Mutating a helical minibinder against RnfG

The target is the Bacteroidales electron transport complex protein RnfG, possibly just one domain of it: MPEKKEITICLGSSCFARGNKKTLQVIQKFIQDHNLEQHVFFHGGHCFGHCEKAPILRINKRIYEQVDSLNVIDILSDEFEGYY

The starting design is an 83-residue minibinder: SPDMEFFESILEEVDENDALAKKYAAEGDVEGLSEAISRLSDAKAKIENFLDDNPDTMIGQLILEFISDIISEFAEILEELQQ

Backbone model:
């Protein structure tokens, strides 16, 4: 059984308004489309002190910078390779 | 969507009061910090009410957890200032 992944996204209002609301929708749809709900712990946080590199997405211990609704698809496809 | 506009407004309220709470904590302003925590609790209640009607909303659950963590951090600081 594949390991659950912890996904953390910045919920600061600026990050949310400027792109993360759209990115969250893409992540949610990706999880739903690939039936990954049982393999994900998803929670929100602040930018983790990386505001100039925002938006930040963390998956387990890996930090992804300047994430948007377009590049997040490639990140998720790579991270969940073999899960679906 | 209406739900995303609602979430955006909640997060704006949270950011404003998070910034105020940080300021009041640094100043040792017990009354100001207590008020900021109360406003954060109001924002939390709004998302809780949303989740009562929409319990399986992933984004709503993320926001609820986020606000709860902020409140806990400042409640601990408030308690320390009152000793």
């Amino acid at each position: 059984m594949p390991e659950k992944k912890e996904i953390t996204i910045c919920l600061g209002s600026s990050c949310f308004a400027r792109g993360n609301k759209k990115t969250l929708q893409v992540i949610q749809k990706f999880i739903q489309d690939h039936n990954l709900e049982q393999h994900v712990f998803f929670h929100g946080g602040h930018c983790f002190g990386h505001c100039e590199k925002a938006p930040i997405l963390r998956i387990n211990k890996r930090i992804y910078e300047q994430v948007d609704s377009l590049n997040v698809i490639d990140i998720l496809s790579d991270e969940f390779e073999g899960y679906y | 969507s209406p739900d995303m506009e609602f979430f955006e407004s909640i997060l704006e309220e949270v950011d404003e009061n998070d910034a105020l709470a940080k300021k009041y904590a640094a100043e040792g302003d017990v009354e100001g910090l207590s008020e900021a925590i109360s406003r954060l609790s109001d924002a939390k209640a709004k998302i809780e009410n949303f989740l009562d009607d929409n319990p399986d909303t992933m984004i709503g659950q993320l926001i609820l957890e986020f606000i709860s963590d902020i409140i806990s951090e400042f409640a601990e600081i408030l308690e320390e200032l009152q000793q």

The site combines a helical stretch of the target, running from S13 to Q28, with strand residues I9 and F42 to G45 and loop residues L11, G12 and H46. All the structures and outcomes described here are computed, and none has been measured.

At the start, binder helix 1 lies against the target's helical stretch. Binder F7 and L11 rest on target F16, binder E8 forms a salt bridge with target K21, binder D15 hydrogen-bonds to target S13, and binder M4 meets target Q25. From helix 3, binder M58, I59, L62, F66 and I70 cover a surface extending from target L24 across F42 to H46. Every mutation is in the binder, and each variant is built on and compared with the incumbent, the best design so far.

1. I70L leaves the modelled interface about the same. The isoleucine, on helix 3, lies against target H46, whereas leucine only grazes it. Loosening this contact has no evident cost, which suggests that it contributes little. The starting design remains the incumbent.

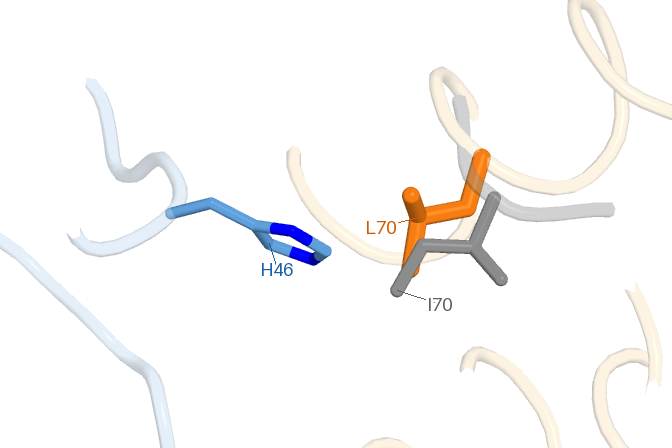
I70L beside target H46, with the old side chain in gray, the new one in orange and target residues in blue. Dashes in these pictures mark polar contacts in a single prediction; some don't hold up in repeat predictions, and the text doesn't count them.

2. With L11A, the modelled interface deteriorates. Binder L11 sits on helix 1 against target S13 and F16, and the alanine variant cannot be placed reliably enough to read its contacts. A methyl group probably leaves empty the space that leucine fills beside the F16 ring. Leucine stays.

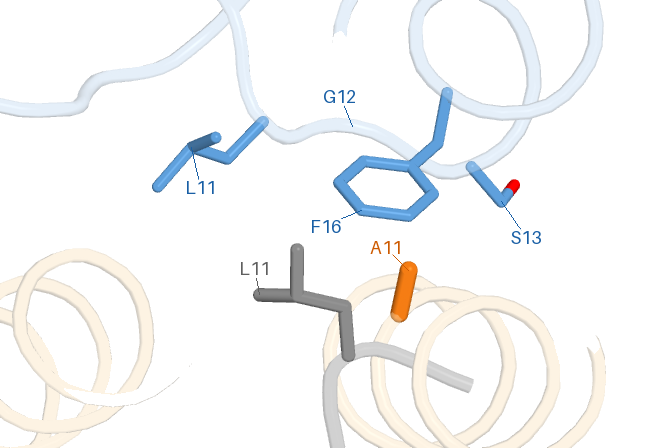
L11A with target L11, G12, S13 and F16.

3. E12K makes no appreciable difference to the modelled interface. On helix 1, the glutamate just brushes target S13, while lysine settles against it. Neither the closer contact nor the reversed charge seems to matter, and the mutation is not kept.

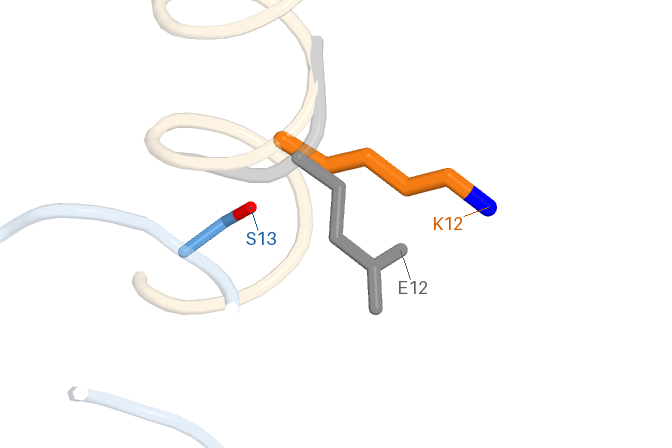
E12K next to target S13.

4. E8W causes the modelled interface to deteriorate. Binder E8, on helix 1, lies over target F16 and A17 and pairs its carboxylate with target K21. Tryptophan cannot form that salt bridge and is much bulkier. Either could be responsible, but the variant's position on the target is too uncertain to tell. The incumbent stands.

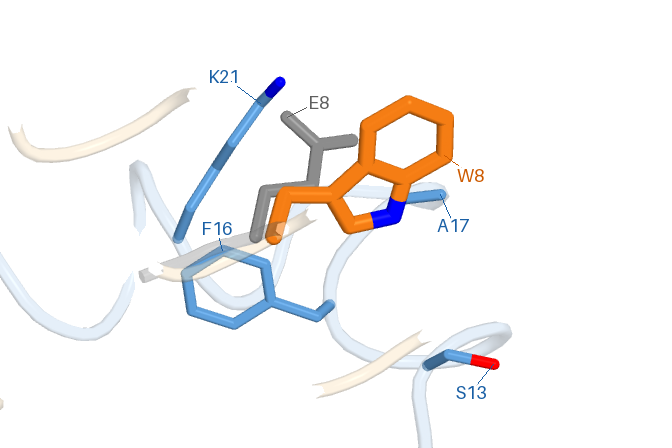
E8W with target S13, F16, A17 and K21.

5. After E12F, the modelled interface is essentially unchanged. Like the glutamate, the phenylalanine only skims target S13, so the ring apparently finds no hydrophobic surface to cover. With an acid, a base and an aromatic all faring alike, position 12 looks permissive. E12 is retained.

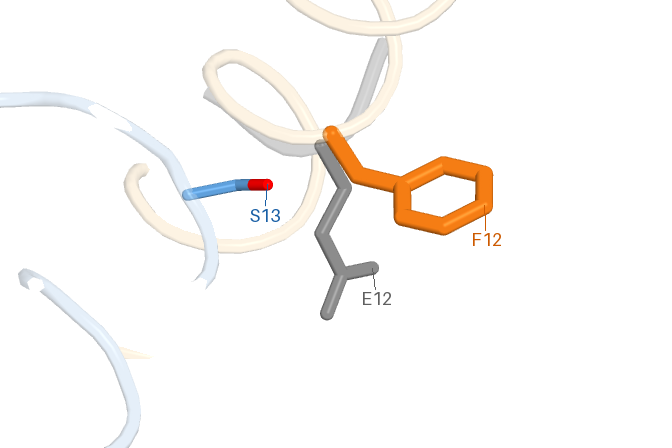
E12F next to target S13.

6. D18Y has no clear effect on the modelled interface. The short aspartate on helix 1 hardly reaches target H46; tyrosine rests against it, and binder E12 also comes into fuller contact with target S13. These additions seem too peripheral to count, and the starting design is still the incumbent.

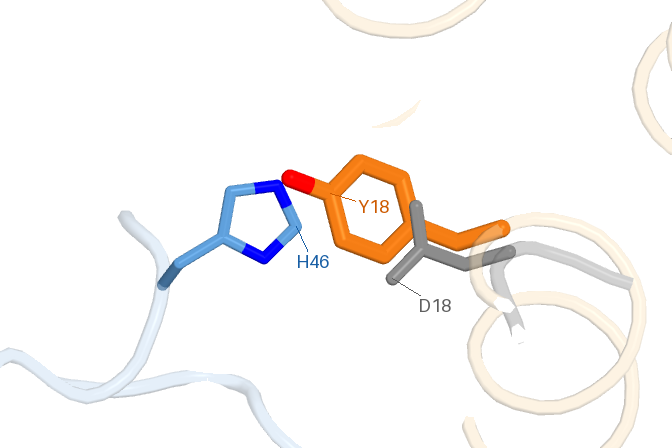
D18Y beside target H46.

7. L62M improves the modelled interface greatly. The leucine on helix 3 contacts target F42 and H43, and methionine keeps both while also reaching target L24. Its longer, unbranched and flexible side chain probably fits better into the space between the target's strand and helix, covering nonpolar surface on both. This variant becomes the incumbent.

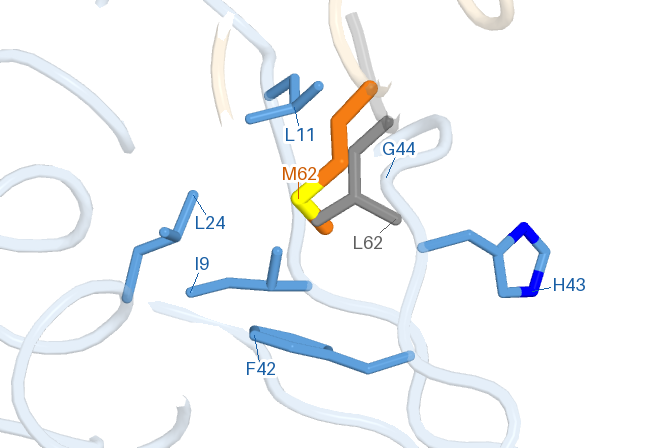
L62M among target I9, L11, L24, F42, H43 and G44.

8. L11E makes the modelled interface deteriorate sharply. The leucine's contacts with target S13 and F16 give way to a complex with no dependable arrangement. Alanine and glutamate both remove a sizeable hydrophobic side chain, and glutamate would also put a charge against the F16 ring, where shedding water is likely to be costly. The incumbent keeps its leucine.

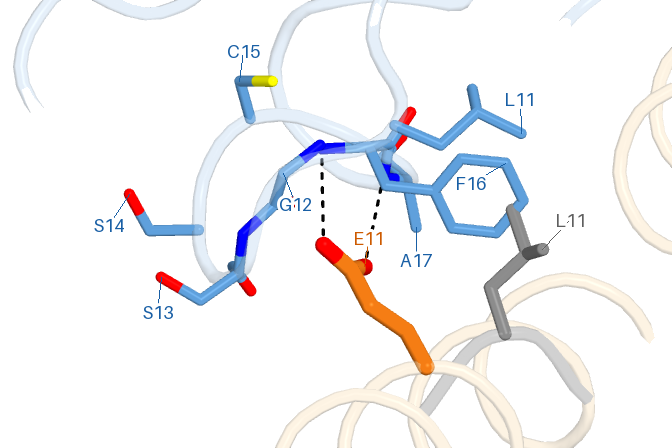
L11E with the target segment from L11 to A17, including S13 and F16.

9. With E8F, the modelled interface deteriorates severely. Phenylalanine keeps the glutamate's contacts with target F16 and A17 and adds target S13, but the salt bridge to target K21 is gone. Both aromatics tried here give up the carboxylate and both fare worse, so the charge pair is probably worth more than extra nonpolar contact, although a poor fit for large rings may contribute. E8 stays.

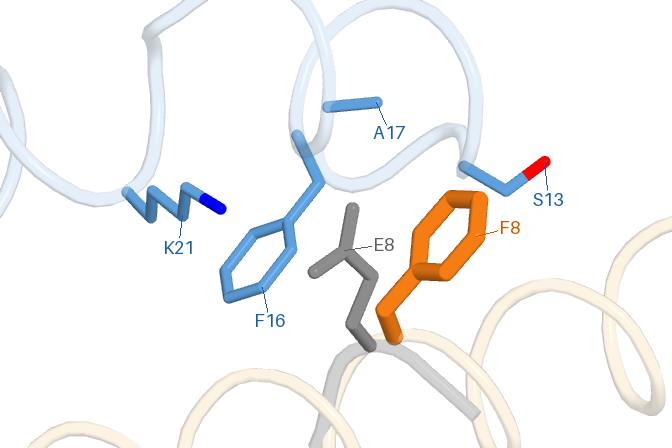
E8F with target S13, F16, A17 and K21.

10. E73D leaves the modelled interface much as it was. The mutation shortens an acidic side chain on helix 3 while preserving its charge, and neither residue makes lasting contact with the target. It is not carried forward.

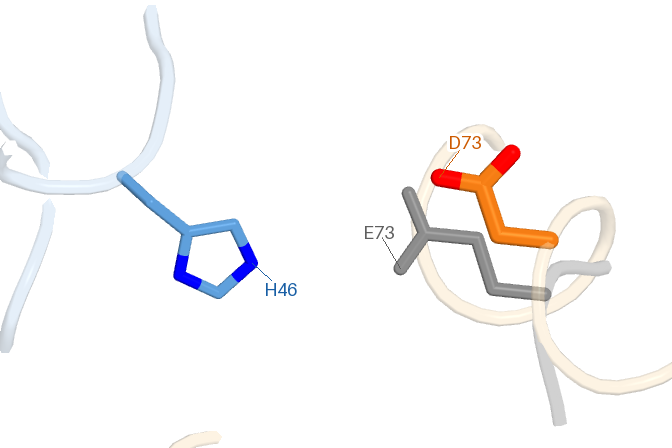
E73D, with target H46 nearby.

11. The mutation M58F improves the modelled interface. In the incumbent, this helix 3 methionine lies against target Q28 and F42. Phenylalanine holds those contacts and adds target L24, while binder M62 gains contacts with target L11 and G44. The broad ring plausibly suits the hydrophobic patch formed by L24 and F42, and may help the neighbouring methionine seat more fully. The new incumbent carries L62M+M58F.

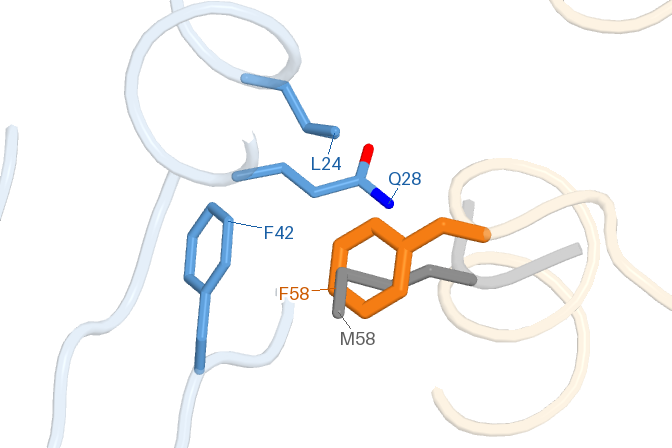
M58F with target L24, Q28 and F42.

12. S9A neither helps nor harms the modelled interface noticeably. Alanine generally favors a helix more than serine does, but this helix 1 position stays clear of the target with either side chain. The incumbent is unchanged.

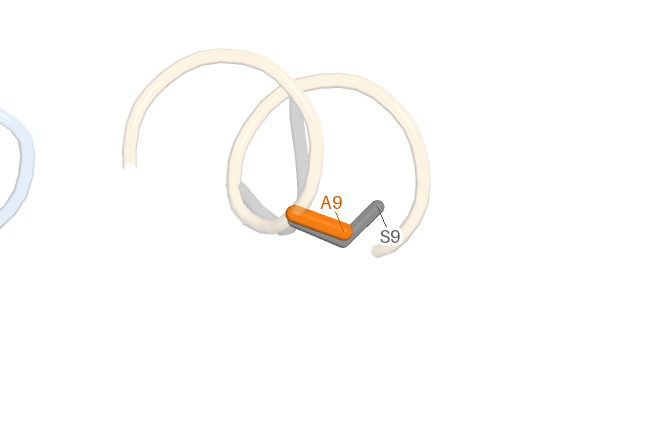
S9A, with no target residue close enough to draw.

13. With I59T, the modelled interface improves. By now the isoleucine on helix 3 contacts target F16, L24 and Q25; threonine retains F16 and L24 but loses Q25. The contacts alone do not explain the gain. One possibility is that threonine, also beta-branched but smaller and more polar, is easier to accommodate beside the newly introduced F58. The incumbent now carries L62M+M58F+I59T.

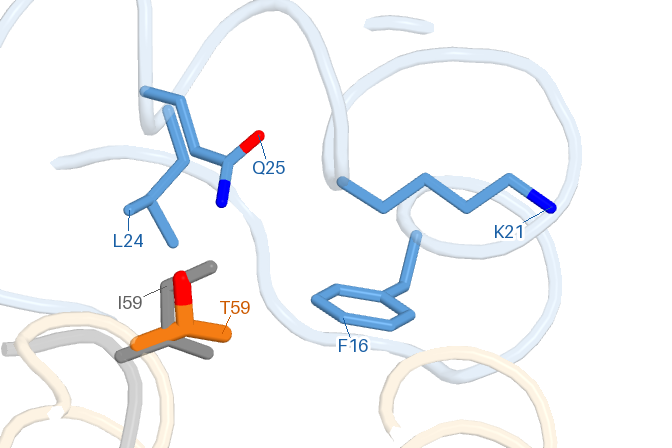
I59T with target F16, K21, L24 and Q25.

14. K44R produces no real change in the modelled interface. It exchanges one positive side chain for another on helix 2, and neither engages the target in any consistent way. Lysine is retained.

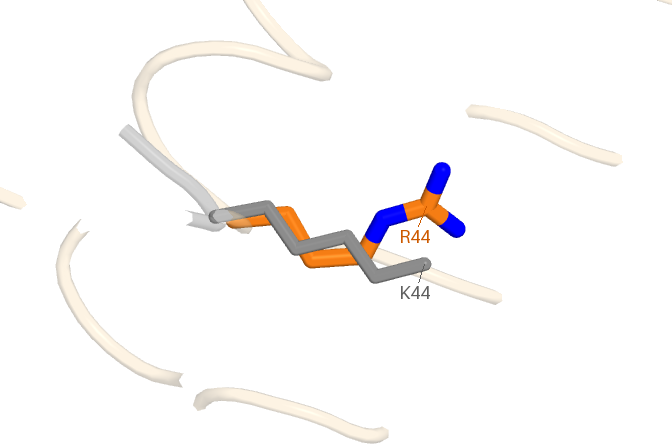
K44R, with no target residue near enough to show.

15. Under E79A, the modelled interface holds steady. This helix 3 position has no persistent contact with the target before or after, so removing its charge presumably disturbs nothing at the site. The mutation is not adopted.

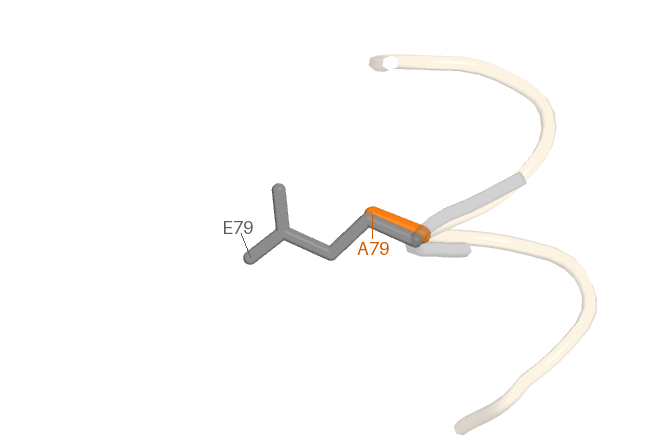
E79A, with no target residue within drawing range.

16. K22R leaves the modelled interface about where it was. The lysine on helix 1 has no stable contact with the target, and arginine only just reaches target H46. As with D18Y, approaching this histidine brings no evident benefit, and the incumbent stands.

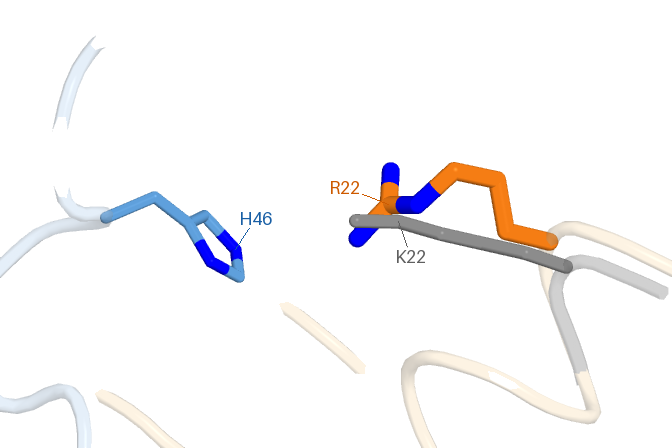
K22R beside target H46.

The best design overall is L62M+M58F+I59T. Its modelled interface is greatly improved over the start and is predicted with confidence.

Its sequence is: SPDMEFFESILEEVDENDALAKKYAAEGDVEGLSEAISRLSDAKAKIENFLDDNPDTFTGQMILEFISDIISEFAEILEELQQ

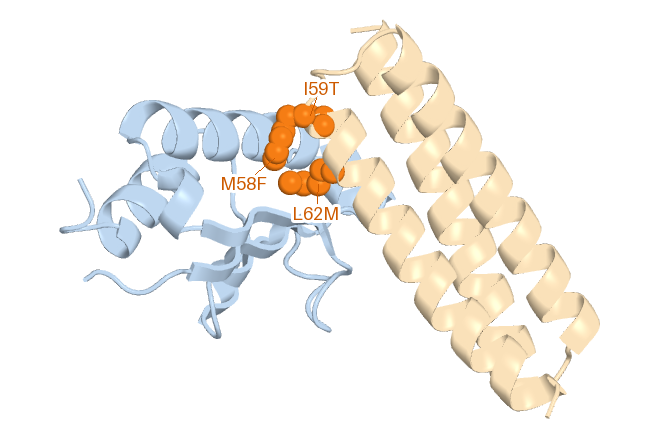
The whole final complex, with the target in pale blue, the binder in pale orange and the side chains that differ from the start as orange spheres.

On helix 1, the predictions favor keeping a substantial hydrophobic side chain, leucine, at binder position 11 against target F16, and a glutamate at position 8 to pair with target K21. They argue against shrinking or charging the first and against putting an aromatic ring at the second. Binder M4 and F7 also cover target F16 in the final model, binder D15 hydrogen-bonds to the side chain and backbone of target S13, and binder F66 rests on target L11, G45 and H46. These residues were never mutated, so their importance is inferred from the structure alone.

On helix 3, the predictions favor fuller hydrophobic coverage of target L24 and F42: a long, flexible methionine at binder position 62 and an aromatic ring at 58. Alongside that pair, the smaller threonine is preferred to isoleucine at 59. Little is predicted to come from adding contact around target S13 or H46 through binder positions 12, 18 and 22, from exchanging isoleucine for leucine at 70, or from changing residues that do not reach the target. In these models, the target favors a binder that fills the patch between its helix and strand while keeping F16 covered and K21 paired.